Substitutions in an antibody Fv modelled against a DUF86 domain-containing protein

The target was a DUF86 domain-containing protein from Lactobacillales: MRSQSLETDIAYLKDMVLYLDKAVAVLDKARRYNLPLDDDMVVDSIAMNLGQVGEQLSLGKLSEEVKQKYSDRINWVQIKGFRNFIYHNYSNLNFKIVEGILKESVPKTKESLYSIIRELEGEL

The starting Fv, with heavy (H:) and light (L:) chains each numbered sequentially, was: VH: QVQLVQSGAEVKKPGASVKVSCKAFGYNLIDSVVHWVRQAPGQGLEWVGYIVVVFNLTNYAQKFQGRVTMTRDTSISTAYMELSRLRSDDTAVYYCARLPQRTNSLDIWGQGTMVTVSS VL: DIQMTQSPSSVSASVGDRVTIACRASESVKNGLNWYQQRPGKAPQLLIYAASKLKSGVPSRFSGSGSGTDFTLTINSLQPEDFATYYCQQDYGNPVTFGGGTKLEIK

The predicted pose of the binder on its target:
Amino acid sequence: MRSQSLETDIAYLKDMVLYLDKAVAVLDKARRYNLPLDDDMVVDSIAMNLGQVGEQLSLGKLSEEVKQKYSDRINWVQIKGFRNFIYHNYSNLNFKIVEGILKESVPKTKESLYSIIRELEGEL
Amino acid sequence: QVQLVQSGAEVKKPGASVKVSCKAFGYNLIDSVVHWVRQAPGQGLEWVGYIVVVFNLTNYAQKFQGRVTMTRDTSISTAYMELSRLRSDDTAVYYCARLPQRTNSLDIWGQGTMVTVSS
Amino acid sequence: DIQMTQSPSSVSASVGDRVTIACRASESVKNGLNWYQQRPGKAPQLLIYAASKLKSGVPSRFSGSGSGTDFTLTINSLQPEDFATYYCQQDYGNPVTFGGGTKLEIK
């Protein structure tokens, strides 16, 4: 069985953080420019970025070795939920739900991802 | 077949708590929002709150803040609503439901759970 | 919260009649309005979503119209099974809210 390089796995984890940051940045920009927060463009842009977080768990991206190694430190089902929940609810996402995700789930997820990234970088 | 099956009727005294279960069959509970809606005898429908299952993210109607807790156990595809400090005016049928979305017409309602609060 | 006001609260009608039920929102809900039918002792069932779209399997005698704040459910040529209570519900705002209901009774 061939595993991918540690550098490649770190890159996917960093992509997850990047997309989480982009999702938060859309909300911050909308507030700064006084855009209607329930506007479809605002909600859809946040949703697209959240969906990309979960995409990094797709087959051929983040390795199964990393997923298994850190299964007790991060909720991979919830990370996958950023894509799966968004996909199943895309057209009718309520801004309040999206805001709740950004406020309650994103910070915890980023903290866990940073911890895992630092540990893996120490193994290089 | 897609359905939501709720726990049986409950009779409680004022001040007690009740926990109603809602088990999903034939669809993926984890990717859904579960709403709870109640109906007092002879009255209209009243929204209690929802839980976004995968994120354990809850939102409650202001009337129920501090008295209601919504949880889930994805391993058995079940959502829960617990209502504490019961009063006689909490007597109602409590429904769990998946409500429609703007591009998706699917609604799924549990059969309802009668909660009777009497001394 | 967005308040939903239904009228009338009840209506008596005969089989074959046309019935119109109104629902008014306290602020715009755009097209985020649903209509439900509830038979005695049963859970509500969706009839119409997104103001005017019929749920699959709902008879074409049911129609919905309106946008913004004023919405209407119309039942053409009432059938015996249509005698029930009808609720509007908005899903644009948070929290979701229901109208007070309209009881449709046989004359």

All structures were predicted, and each effect on binding reflects a computed interface score rather than a measurement.

H:Asp31Tyr + H:Val54Ser was predicted to impair binding severely. In the starting design, H:Asp31 of CDR-H1 hydrogen-bonded to target His88, while H:Val54 of CDR-H2 lay against target Gly81 and Phe85. The mutant could not be placed reliably. A polar serine may have suited that nonpolar helical patch poorly, although neither substitution was tested alone.

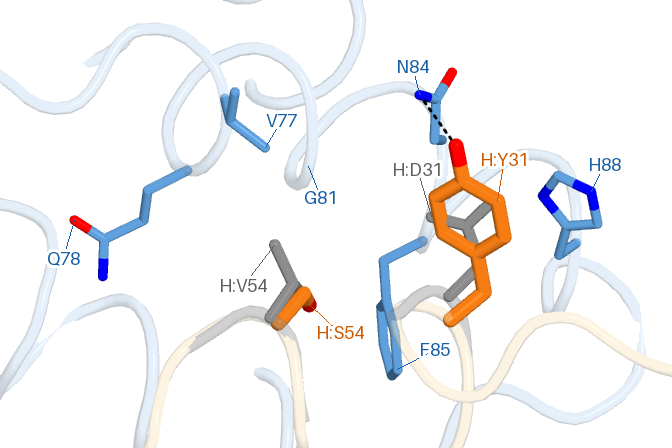
H:Asp31Tyr + H:Val54Ser near target Gly81, Phe85 and His88, with old side chains gray, new ones orange and target residues blue. Throughout, dashed lines are the polar contacts of just the one model drawn; the text counts only contacts that most of the models share.

H:Gln101Gly + L:Asn94Lys was far inferior to the starting design by the score. H:Gln101 of CDR-H3 had hydrogen-bonded to target Asn89, and L:Asn94 of CDR-L3 had rested against target Lys96. No dependable model emerged, but glycine removed the bonding side chain, and the new lysine could have repelled the target's own.

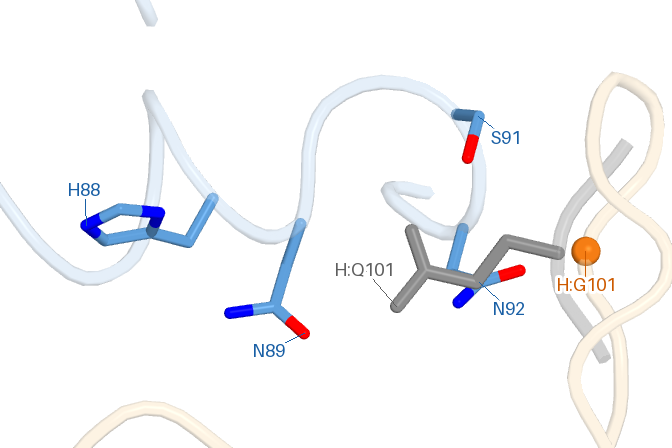
H:Gln101Gly beside target Asn89 and Asn92.

H:Gln101Arg + L:Asn94Leu was also predicted to impair binding greatly. Two neutral amides gave way to a long cation and a hydrophobic side chain, and the binding geometry became uncertain. The amides perhaps better matched the polar surroundings of target Asn89 and Lys96. The starting design remained the incumbent.

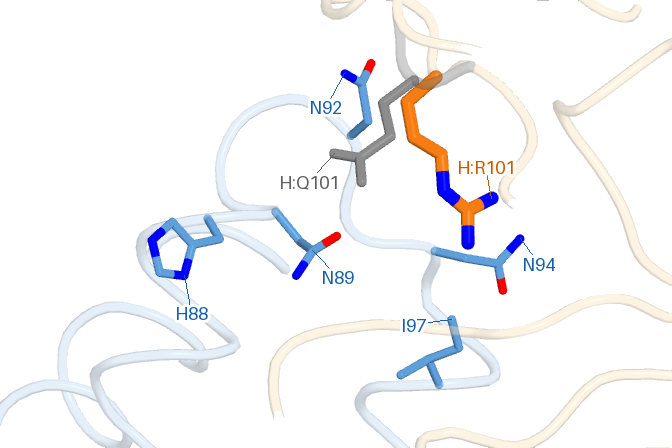
H:Gln101Arg overlaid on the earlier pose, with target Asn89, Asn92 and Asn94.

H:Asn56Asp + L:Gly32Leu was predicted to improve binding and became the incumbent. Neither position had contacted the target steadily, and afterwards only H:Asp56 grazed target Gln78. Elsewhere, L:Lys30 gained a salt bridge to target Asp38, and H:Arg102 a main-chain hydrogen bond with the backbone of target Asn92. The bonds from H:Asp31 to target His88 and from H:Gln101 to target Asn89 were lost. The benefit was probably indirect.

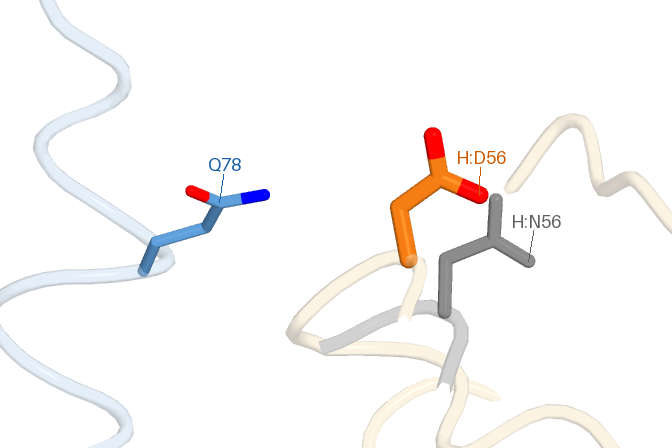
H:Asn56Asp beside target Gln78.

By the score, H:Tyr50Pro + H:Arg102Trp was far inferior to the new incumbent. H:Tyr50 had packed against target Ile97, and H:Arg102 against target Asn92, but the mutant gave no trustworthy pose. Proline removed an aromatic surface and may have distorted the start of CDR-H2, while tryptophan may have fitted the polar target loop poorly.

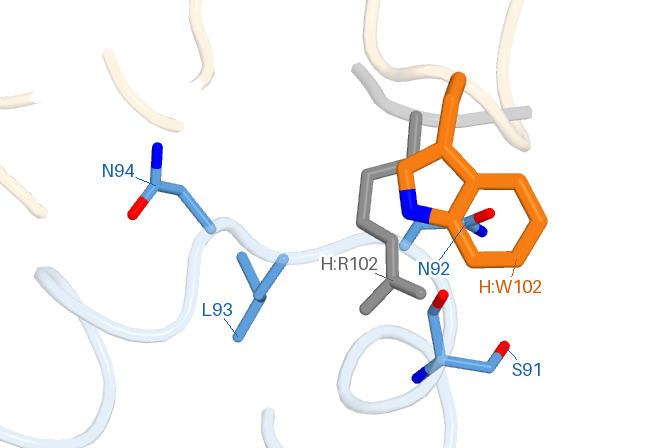
H:Arg102Trp overlaid on the earlier pose, with target Ser91, Asn92, Leu93 and Asn94.

H:Asp31Glu + H:Gln101Thr was predicted to impair binding. Where the aspartate had only brushed the target, the longer glutamate reached target Asn84 and hydrogen-bonded to His88. Threonine kept the packing against target Asn92 and added a hydrogen bond, but the backbone bond from H:Arg102 to that residue disappeared. The new polar contacts apparently did not repay the rearrangement.

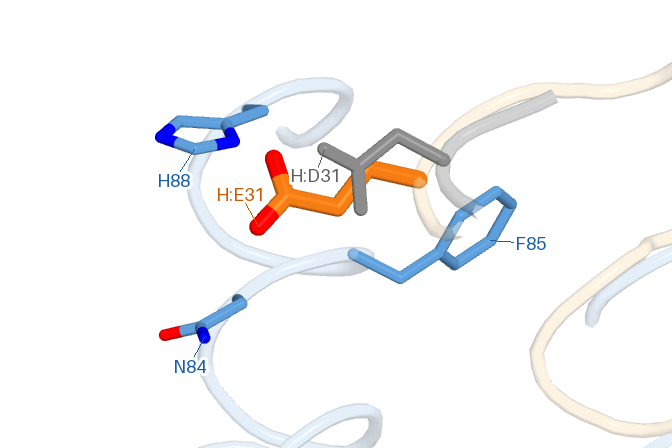
H:Asp31Glu with target Asn84, Phe85 and His88.

A large impairment of binding was predicted for H:Phe55Glu + L:Asp91Glu. The H:Phe55 ring had sat among target Gln78, Gly81, Phe82, Phe85 and Ile101, and the L:Asp91 backbone had bonded to target Asn94. The mutant's placement was unresolved, but burying a carboxylate in that largely hydrophobic site would probably be costly.

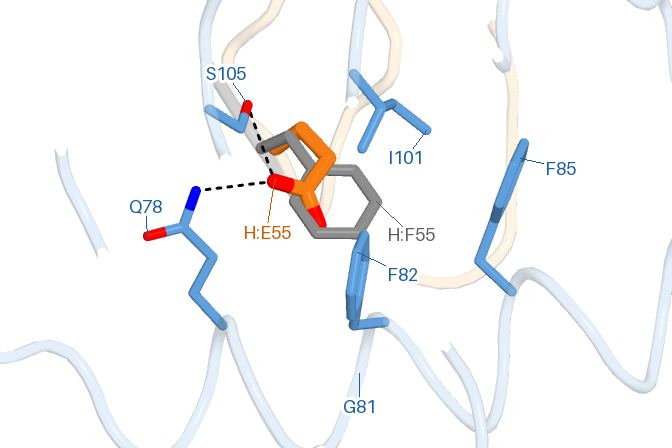
H:Phe55Glu among target Phe82, Phe85 and Ile101.

H:Leu29Phe + H:Arg102Thr was superior by the score and was carried forward. Position H:29 made no steady target contact with either side chain, and the smaller H:Thr102 still bonded to target Asn92 through its backbone. H:Asp31 regained its bond to target His88, H:Tyr50 now met target Lys96, and H:Val52 met target Ile97, while H:Gln101 and H:Thr103 lost contacts with target Asn92. The loops may have settled toward the target helices.

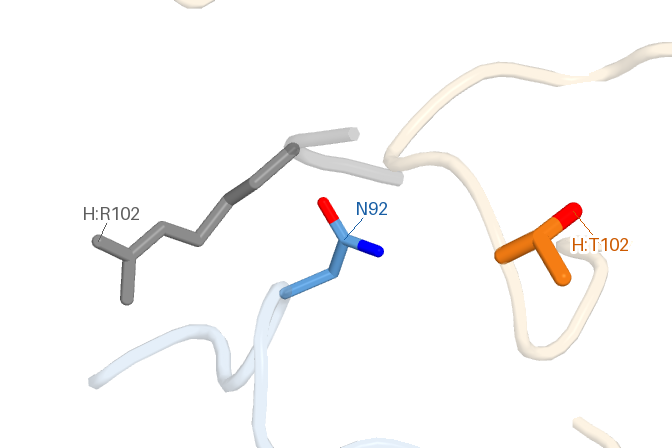
H:Arg102Thr beside target Asn92, with the earlier binder overlaid on the mutant's pose.

H:Tyr50Arg + L:Gly93Ile scored as inferior to the incumbent. Arginine kept the tyrosine's contact with target Ile97 but not with Lys96, and isoleucine lost the glycine's faint contact with that lysine. L:Asp91 also lost its salt bridge and backbone bond to it. Disengagement from target Lys96, possibly through charge repulsion, seemed to outweigh gains elsewhere.

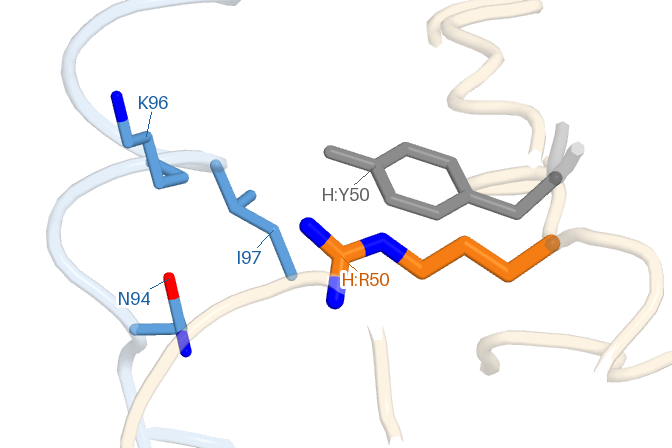
H:Tyr50Arg with target Asn94, Lys96 and Ile97.

With H:Leu99Tyr + H:Pro100Asn, binding was predicted to improve, and both substitutions were retained. Leucine had skimmed target Ile97, and tyrosine touched target Asn94 and Ile97 just as lightly. Asparagine lost the proline's marginal contact with target Asn89. Elsewhere, H:Phe55 reached target Ile86, H:Gln101 packed against target Phe85, and L:Tyr92 bonded to target Asp38, although hydrogen bonds from H:Asp31 and H:Thr102 lapsed. A reshaped CDR-H3 may have allowed closer packing.

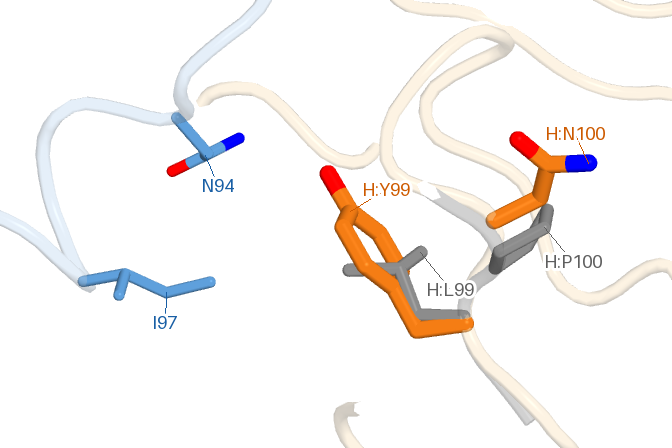
H:Leu99Tyr + H:Pro100Asn near target Asn94 and Ile97.

H:Phe55His + L:Tyr92Asn proved far inferior by the score. Histidine hydrogen-bonded to target Gln78 and Ser105 but gave up the phenylalanine's contacts with Gly81, Phe85 and Ile86. H:Val33 also parted from target Phe85. Asparagine lost the tyrosine's hold on target Asp38 and only grazed Lys96. Polar bonds appeared to be a poor exchange for hydrophobic packing.

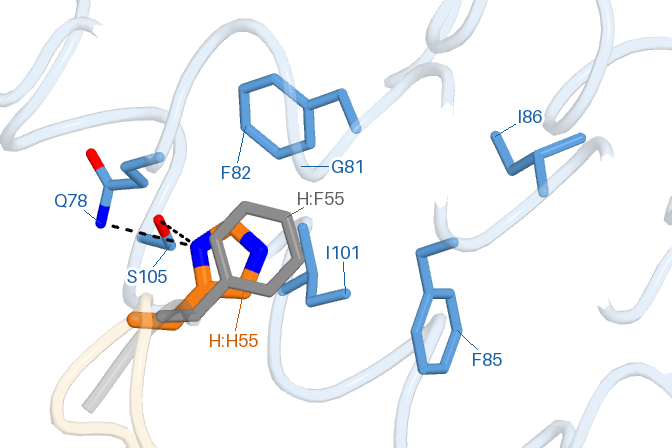
H:Phe55His among target Gln78, Phe82, Phe85, Ile101 and Ser105.

H:Val33Tyr + L:Lys30Tyr was predicted to impair binding sharply. The valine had lain against target Phe85, and the lysine had paired with target Asp38. No credible complex was obtained. Tyrosine may have been too large at the first site, and it lacked the positive charge for a salt bridge at the second.

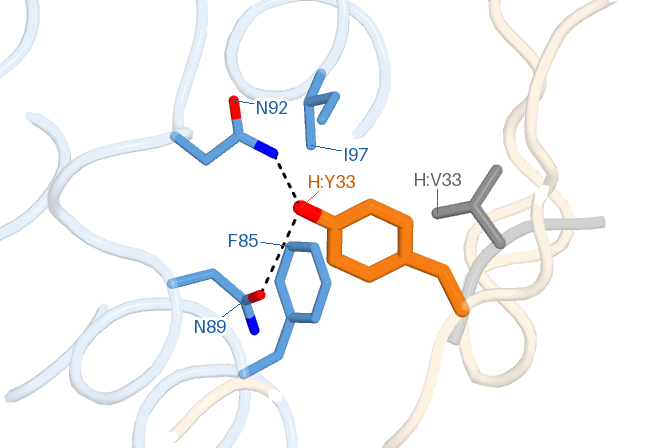
H:Val33Tyr with target Phe85, Asn89, Asn92 and Ile97.

The score ranked H:Tyr50Trp + H:Phe55Gly as greatly inferior. Glycine removed the ring that had bridged target Phe82, Phe85 and Ile101, and tryptophan enlarged a side chain already touching target Lys96 and Ile97. A cavity and crowding were both plausible, but the pose was too uncertain to distinguish them.

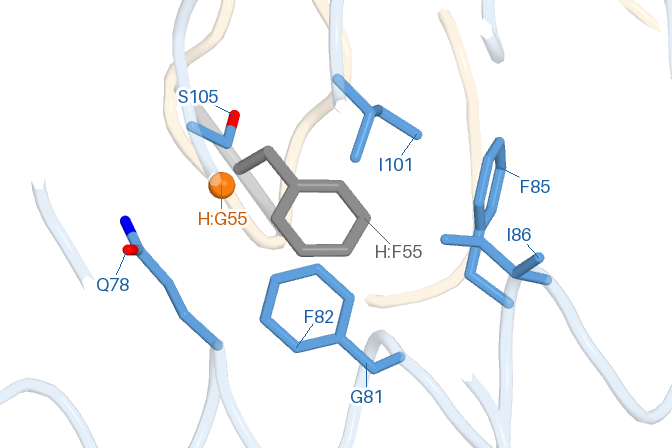
H:Phe55Gly overlaid on the earlier pose, with target Phe82, Phe85, Ile86 and Ile101.

H:Asp31Trp + L:Tyr92Glu left predicted binding essentially unchanged, and the incumbent was kept. Tryptophan spread over target Lys80, Gly81 and Asn84, whereas the aspartate had made only glancing contacts. Glutamate replaced the tyrosine's hydrogen bond to target Asp38 with a nearby like charge, so a gain and a loss may have cancelled. This tolerance hinted that H:Val54Ser and H:Phe55His had been the more damaging members of their pairs.

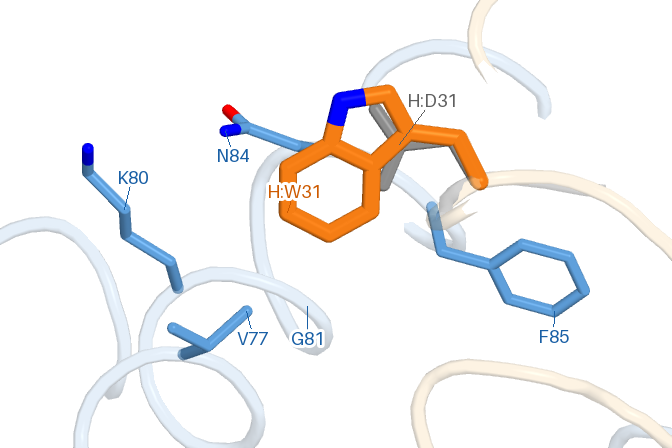
H:Asp31Trp with target Lys80, Gly81 and Asn84.

The best design carried H:Leu29Phe + H:Asn56Asp + H:Leu99Tyr + H:Pro100Asn + H:Arg102Thr + L:Gly32Leu. It was far superior to the start by the score, with a confidently modelled interface, and its sequence was: VH: QVQLVQSGAEVKKPGASVKVSCKAFGYNFIDSVVHWVRQAPGQGLEWVGYIVVVFDLTNYAQKFQGRVTMTRDTSISTAYMELSRLRSDDTAVYYCARYNQTTNSLDIWGQGTMVTVSS VL: DIQMTQSPSSVSASVGDRVTIACRASESVKNLLNWYQQRPGKAPQLLIYAASKLKSGVPSRFSGSGSGTDFTLTINSLQPEDFATYYCQQDYGNPVTFGGGTKLEIK

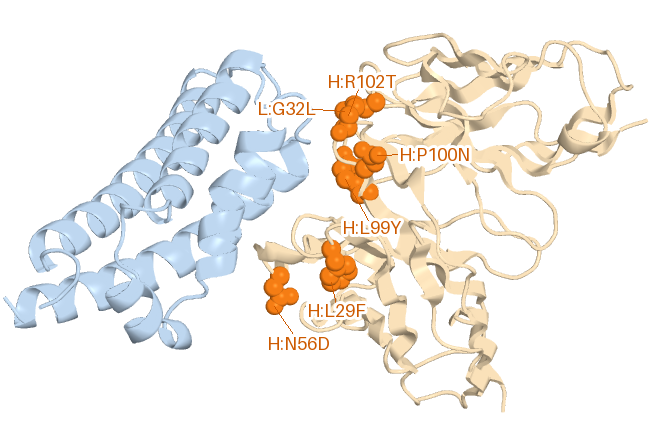
The final complex, with the target pale blue, the binder pale orange and side chains differing from the start as orange spheres.

Overall, the predictions favored nonpolar coverage of the target helices around Phe85 and Ile101, with phenylalanine at H:55, compact valines at H:33, H:52 and H:54, and leucine at H:57. H:Gln101 also covered target Phe85, and H:Tyr50 spanned target Lys96 and Ile97. The light chain supplied complementary polar groups, with L:Asp91 opposite target Lys96, and L:Lys30 and L:Tyr92 opposite target Asp38. Gains came mostly from positions with little direct contact. Because substitutions were always paired, individual assignments remained inferences, but the predictions disfavored polar or tiny residues at H:55, bulk at H:33, serine at H:54, replacement of H:Tyr50 or H:Gln101, and positive charge near target Lys96.